Substitutions in a minibinder against a tRNA-binding protein

The target is a tRNA-binding protein from the Bacteroidota/Chlorobiota group.

Target sequence: MDFTAYPLRVGTVAEAEVADGALRLVVDLGGGDRRTTTAHITERYTPEAVIGRQVAVVLDPPGAVQGEVVVLAAVSPEYGAVLLRPDADVPDGTAIV

Starting binder: SLIGKEEATLVIEVEEGDEPNDWSVTIYIDGEEVESFDAKDMSREDVIDKAALLKIILINVLYNMFGVPVVKSTLKVKFKGEN

Backbone model:
Amino acid sequence: MDFTAYPLRVGTVAEAEVADGALRLVVDLGGGDRRTTTAHITERYTPEAVIGRQVAVVLDPPGAVQGEVVVLAAVSPEYGAVLLRPDADVPDGTAIV
Amino acid sequence: SLIGKEEATLVIEVEEGDEPNDWSVTIYIDGEEVESFDAKDMSREDVIDKAALLKIILINVLYNMFGVPVVKSTLKVKFKGEN
Repeated sequence: MDFTAYPLRVGTVAEAEVADGALRLVVDLGGGDRRTTTAHITERYTPEAVIGRQVAVVLDPPGAVQGEVVVLAAVSPEYGAVLLRPDADVPDGTAIV
Repeated sequence: SLIGKEEATLVIEVEEGDEPNDWSVTIYIDGEEVESFDAKDMSREDVIDKAALLKIILINVLYNMFGVPVVKSTLKVKFKGEN
């Protein structure tokens, strides 16, 4: 682990399913780049509620299996996790700088 | 190991190394060191900014990927000649 880079990108949830009490997501980053993640967000989100939604992700975060991402959320004990997304649609893979 | 944890306390400790702009970074979960690494050729301001970003990323990894809420997170910075 180091500080080199944790790229932040916009992607679209292309697939979602319930697995082991969480959502397993496939996130499309454009150009044929599709990444997977697990997101413990079932208290607020169903698969159909997230499919087609753009999300903010960090690529290859600490502790992830190769090629995974982590979805970014505003988190609180009061409301759980609320996914972050761009205010308007942008191309998949767009960098967040 | 994160298996079986219902919640976590996260500490990132940044300590100035022997040379200026060299740092040691250590990550603790529930008081146990889980990772450490060096950060070289970084100003004090830059290492603090990067460590703050890493804290946000780790909170999201623990919560979203592993289902472990972080109930307390702390960034500690220690400079040479200070306690």

All structures and outcomes here are computed predictions, and real binding may differ.

The first mutant changes the binder's F to D at position 37 (strand 3), V to M at 61 and F to H at 66 (both helical). The originals respectively touch target M1, D2 and F3, touch target P61 and V70, and graze target H40 and G63. True or false: these substitutions weaken binding.

Prediction: True, so the starting binder remains the parent sequence. Aspartate hydrogen-bonds to the target's F3 backbone and methionine trades P61 for P62. Losing the aromatic packing against F3 may contribute.

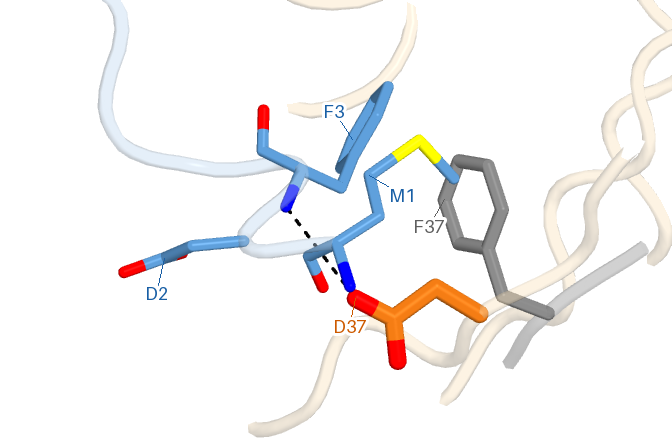
F to D at position 37, with the old side chain gray, the new one orange and target M1, D2 and F3 blue. Each close-up shows one of several predicted models, with close polar atoms joined by dashes; the text counts only contacts that most of the models share.

How does binding shift, if at all, with E to L at position 35, N to Q at 64 and M to V at 65? On the target, the strand glutamate touches M1, the helical asparagine hydrogen-bonds to H40 and V71, and methionine touches A64 and V70.

Prediction: It hardly shifts, and the parent sequence stays. Leucine loses M1 and valine loses V70, but glutamine still bonds to H40 and V71 and reaches target A39 and V70, perhaps compensating.

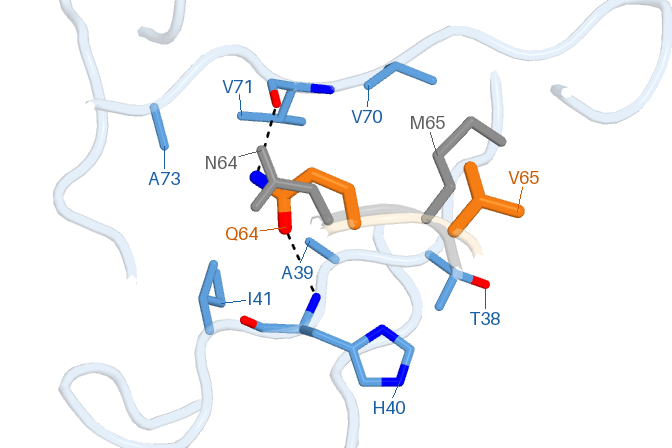
N to Q at position 64 and M to V at 65, with target H40, V70 and V71.

Where does a mutant with E to D at position 35, F to Y at 37 and A to G at helix position 51 stand against the parent sequence? The originals together cover target M1 to F3.

Prediction: Level with it. Those contacts fade, and tyrosine only brushes target Y6. The contacts do not explain this tolerance.

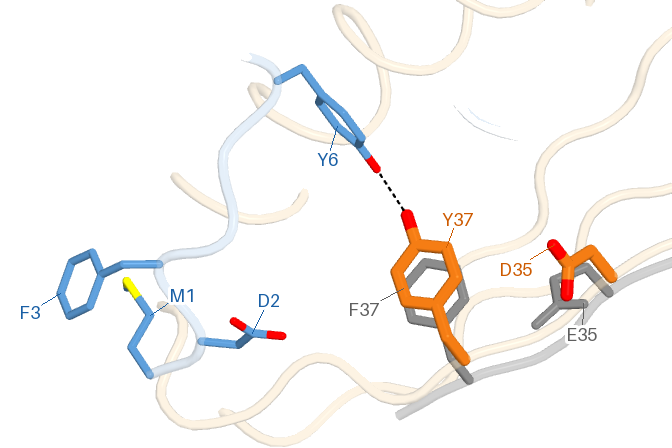
F to Y at position 37 and E to D at 35, with target M1, F3 and Y6.

How do I to F at position 27 (strand 2) and K to H at 50 (helix) look for binding? Isoleucine touches target M1, and lysine target F3.

Prediction: Unremarkable, with binding about unchanged. Phenylalanine switches to target P62 and histidine adds target T4, gains possibly offset by losses elsewhere.

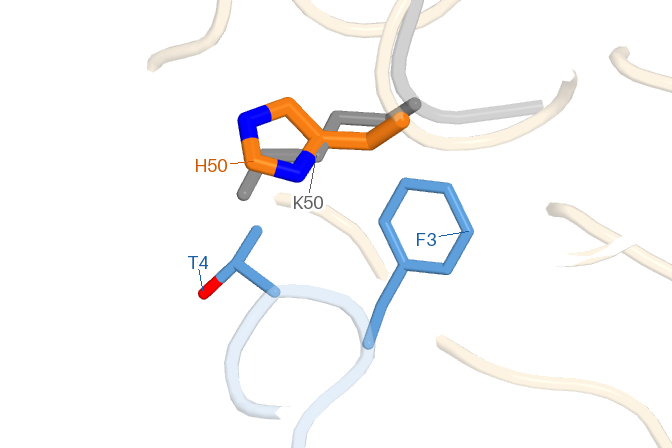
K to H at position 50, with target F3 and T4.

Would F to R at position 37, N to D at 64 and M to L at 65 be worth keeping? The originals' target partners include F3, H40 and V70, respectively.

Prediction: No, binding declines sharply, and the binder cannot be placed reliably. Two new charges near nonpolar surfaces are a plausible cause.

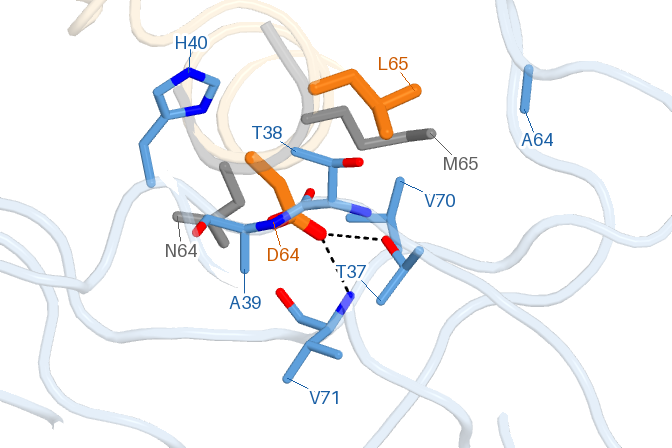
N to D at position 64 and M to L at 65, with target H40, V70 and V71.

Is a mutant with V to Y at position 25 and G to Y at 67 worse than the parent sequence? The strand valine touches target F3, and the loop glycine's backbone bonds to target H40.

Prediction: Yes, worse. Both tyrosines keep those partners, but packing replaces the hydrogen bond at 67. The loop may need glycine's flexibility to make it.

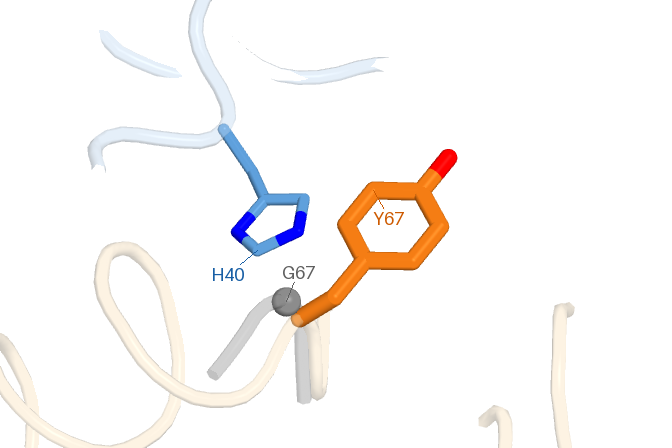
G to Y at position 67, with target H40.

True or false: V to M at position 25, with L to D at 58 and N to S at 60 in the helix, weakens binding. On the target, valine touches F3, leucine touches P62, and asparagine meets L72 and bonds to the A73 backbone.

Prediction: True, severely, and the binder's placement becomes uncertain. The contacts therefore offer no explanation, but a charge facing the nonpolar P62 may be costly.

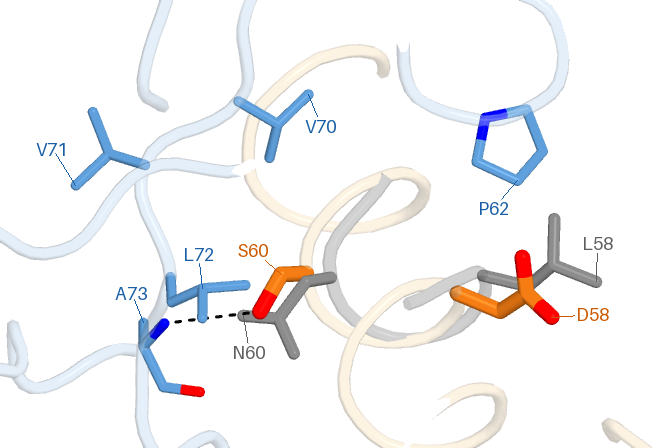
N to S at position 60 and L to D at 58, with target P62, L72 and A73.

Can you tell how binding shifts, if at all, with I to Y at helix position 57 and N to V at 64? Isoleucine rests against target Y6, V58 and P62, while asparagine bonds to target H40 and V71.

Prediction: It shifts downward. On the target, tyrosine trades P62 for P61, and valine gains A39 but loses V71. Nearby helix contacts also vanish, suggesting a disturbed fit.

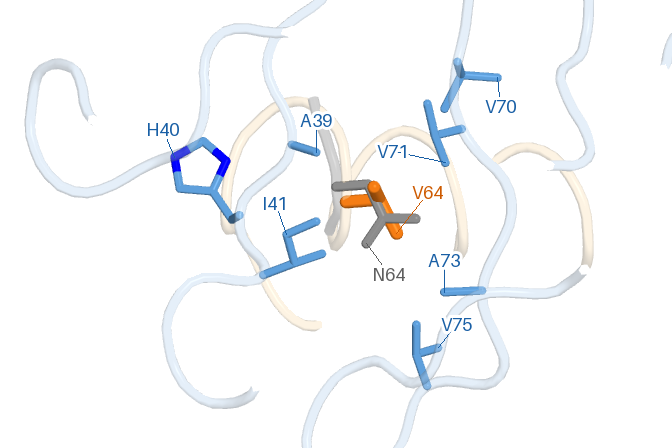
N to V at position 64, with target A39, H40 and V71.

Where do L to Y at helix position 54 and N to M at 64 leave the binder relative to the parent sequence? Leucine touches only target F3, and asparagine holds target H40 and V71.

Prediction: Ahead, and this mutant becomes the parent sequence. Tyrosine spans target F3, Y6 and P62. Methionine keeps the backbone bonds to H40 and nestles against target I41, V71 and A73. Broader nonpolar packing at either site could explain the gain.

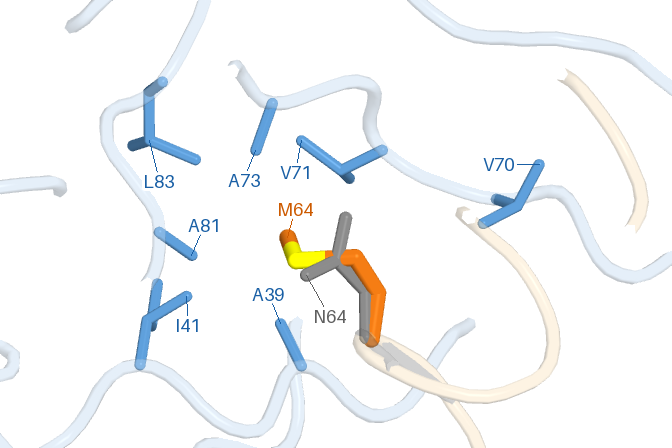
N to M at position 64, with target I41, V71 and A73.

How do Y to K at helix position 63 and M back to N at 64 look? Tyrosine lies on target V75, G80 and A81, and methionine on target I41, V71 and A73.

Prediction: Poor; binding deteriorates. Lysine gains a salt bridge to target E43 and a bond to target H40, which apparently cannot offset the lost packing against I41, A73 and A81.

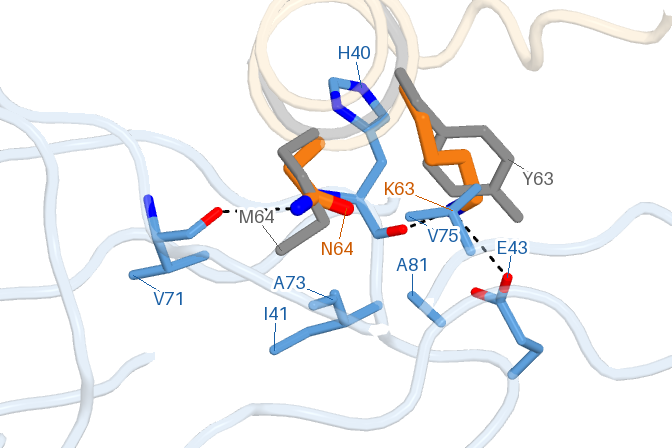
M to N at position 64 and Y to K at 63, with target I41, E43 and A73.

Are the helix substitutions L to M at position 58 and M to S at 65 worth adopting? Leucine touches target P62, and methionine target A64, E68 and V70.

Prediction: No, binding declines. Position 58 keeps P62, whereas serine merely skims the target, making the shorter, polar side chain the likelier cause.

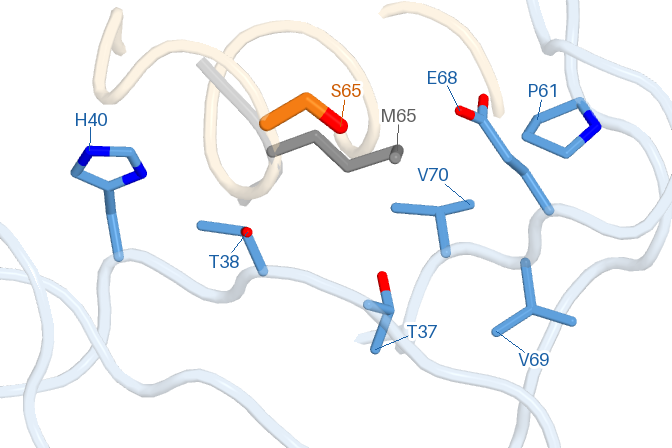
M to S at position 65, with target E68 and V70.

Is a mutant with N to D at position 60, V to A at 61 and Y to L at 63 worse than the parent sequence? On the target, asparagine holds L72 and A73, valine touches P61 and V70, and tyrosine covers V75, G80 and A81.

Prediction: Yes, worse. Aspartate preserves both contacts, but alanine scarcely reaches the target and leucine retains only V75. Thinner packing probably contributes.

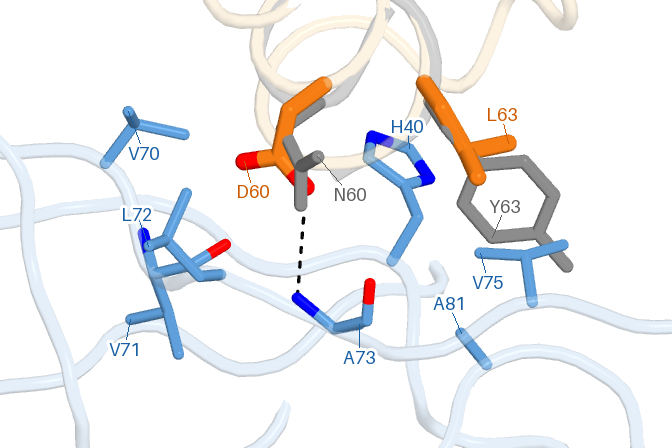
N to D at position 60 and Y to L at 63, with target L72, A73 and V75.

True or false: F to Y at position 37 with Y to G at 63 weakens binding. Phenylalanine touches target F3, and tyrosine target V75, G80 and A81.

Prediction: True. Position 37 adds target M1, while glycine gives up all three partners. Glycine is the likelier cause, since an earlier mutant tolerates tyrosine at 37.

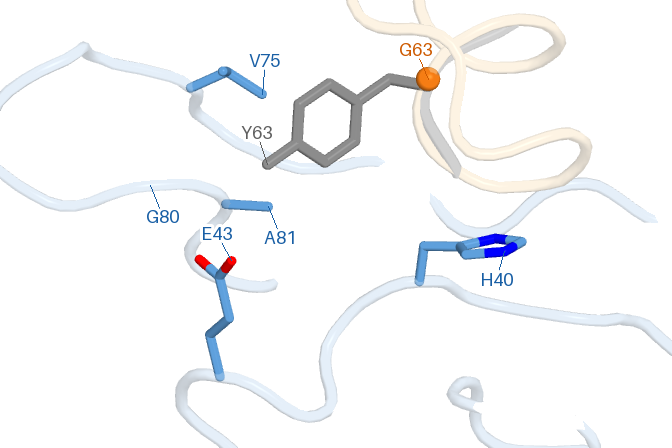
Y to G at position 63, with target V75, G80 and A81.

Which way, if any, does binding move with V to W at position 61 and M to D at 64? Valine sits against target P61 and V70, and methionine against target I41, V71 and A73.

Prediction: Steeply downward, and no dependable bound arrangement emerges. Tryptophan may be too bulky, and burying aspartate's charge is probably costly.

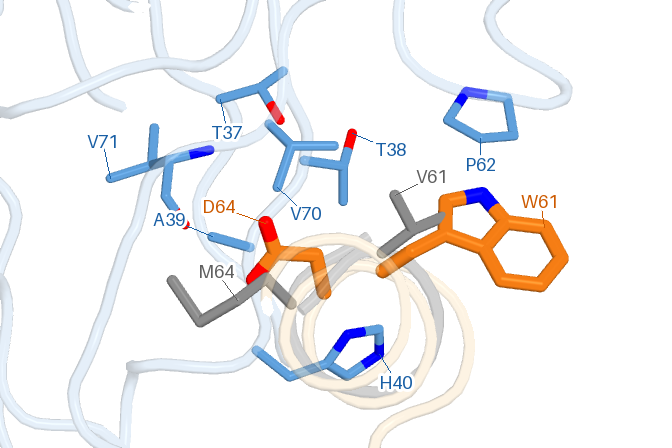
M to D at position 64 and V to W at 61, with target H40, V70 and V71.

Where does a mutant with F to L at position 37 and I to A at 57 stand? Phenylalanine touches target F3, and isoleucine target Y6, V58 and P62.

Prediction: Far behind the parent sequence. Leucine holds F3 and adds target M1, but alanine keeps only P62, probably leaving a gap in the interface.

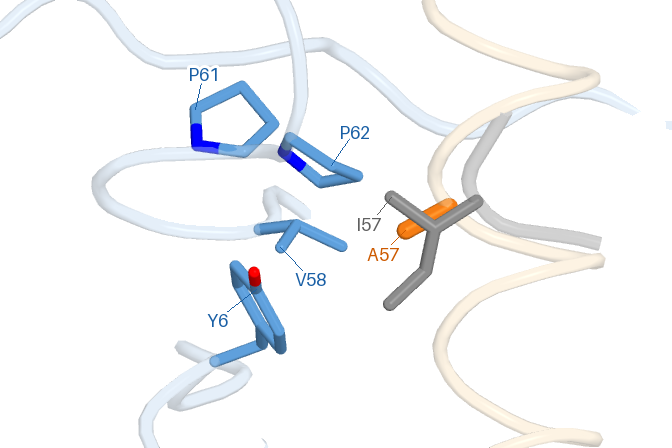
I to A at position 57, with target Y6, V58 and P62.

How do K to P at position 50 and F to L at 66 look? Lysine touches target F3, while phenylalanine grazes target H40 and G63.

Prediction: Unremarkable; binding is about unchanged, and the parent sequence stays. Proline still meets F3 and leucine brushes H40. Both original side chains seem dispensable, although proline usually strains a helix.

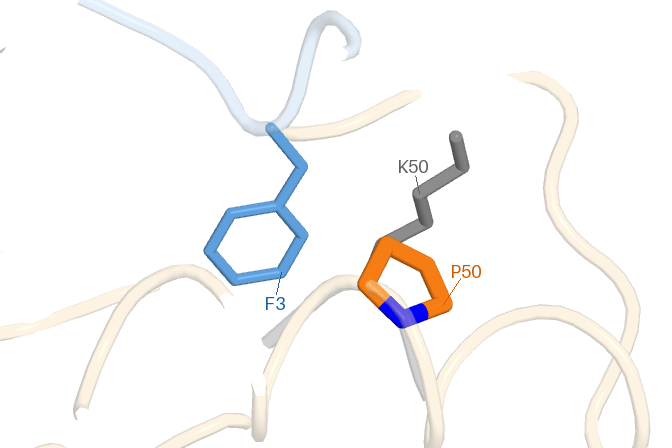
K to P at position 50, with target F3.

Would D to M at position 38 (strand 3), Y to W at 54 and Y to S at 63 be worth keeping? On the target, position 38 grazes M1 and D2, 54 touches F3, Y6 and P62, and 63 covers V75, G80 and A81.

Prediction: No, binding weakens. Methionine makes no lasting contact, tryptophan adds M1, and serine keeps only V75. Losing the ring at 63 may again be responsible.

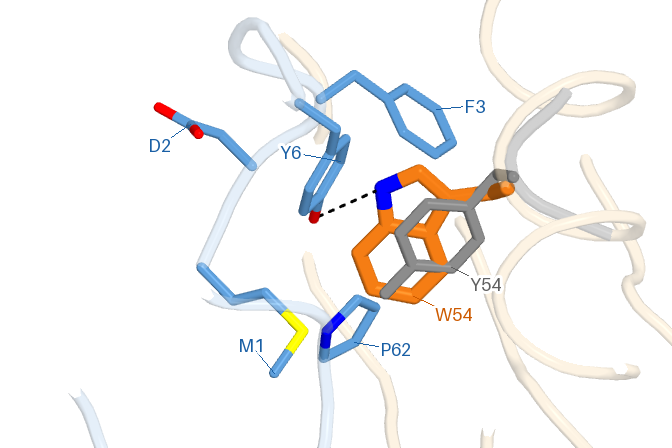
Y to W at position 54, with target M1, F3, Y6 and P62.

Is a mutant with A to G at position 51, Y to F at 54 and N to Q at 60 worse than the parent sequence? On the target, alanine grazes F3, tyrosine touches F3, Y6 and P62, and asparagine holds L72 and A73.

Prediction: No, it is better, and becomes the parent sequence. Glycine and glutamine preserve their predecessors' contacts, phenylalanine adds target M1, and binder V14 now reaches F3. A snugger nonpolar cluster may help, though no single substitution can be credited.

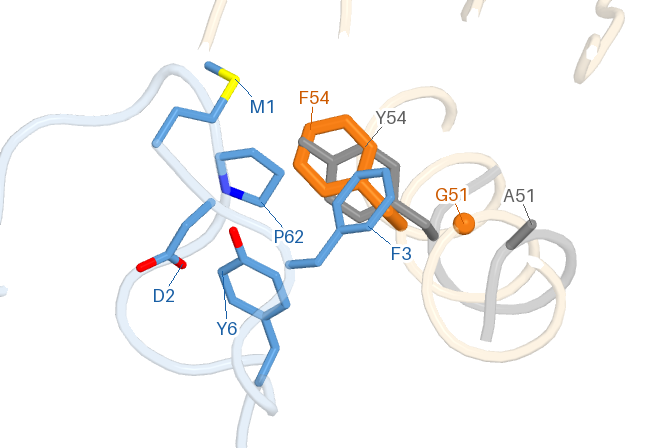
Y to F at position 54 and A to G at 51, with target M1, F3, Y6 and P62.

True or false: G to Y at position 51 with V to I at 61 weakens binding. Glycine grazes target F3, and valine touches target P61 and V70.

Prediction: True, by a large margin. Isoleucine adds target P62, but tyrosine only brushes target T4, and binder V14 and V25 lose F3. The large ring may push F3 out of place.

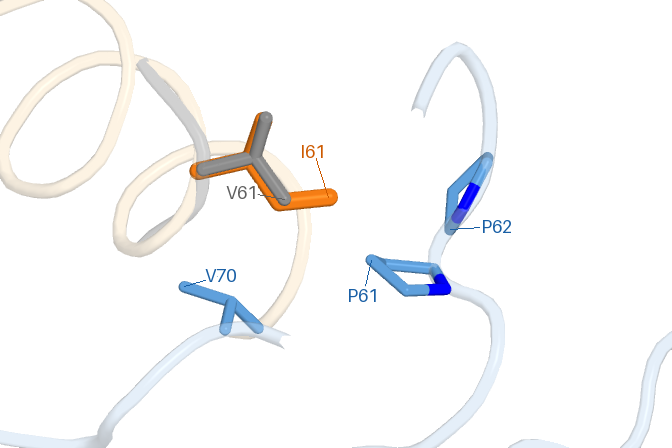
V to I at position 61, with target P61, P62 and V70.

The best design carries A to G at position 51, L to F at 54, N to Q at 60 and N to M at 64, and is predicted to bind far better than the starting binder.

Final binder: SLIGKEEATLVIEVEEGDEPNDWSVTIYIDGEEVESFDAKDMSREDVIDKGALFKIILIQVLYMMFGVPVVKSTLKVKFKGEN

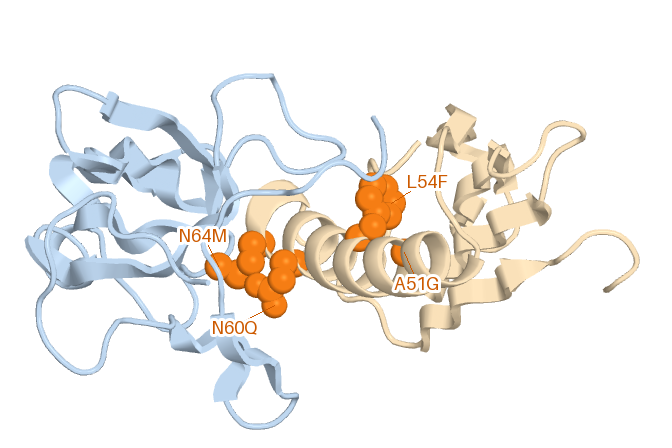
The final complex, with the target pale blue, the binder pale orange and side chains that differ from the start as orange spheres.

The predictions favor a largely nonpolar helix face on the binder: phenylalanine at 54 against target M1, F3, Y6 and P62, isoleucine at 57 against target Y6 and V58, tyrosine at 63 over target V75 and A81, and methionine at 64 against target I41, V71 and A73. Leucine at 58, valine at 61 and a nonpolar residue at 65 complete the packing. Hydrogen bonds join position 60 to target A73, and the backbone at 64 and glycine 67 to target H40.

Because every mutant combines substitutions, these preferences are inferred. The predictions disfavor charge at 37, 58 or 64, small side chains at 57 or 63, serine at 65, and bulky rings at 51, 61 or 67.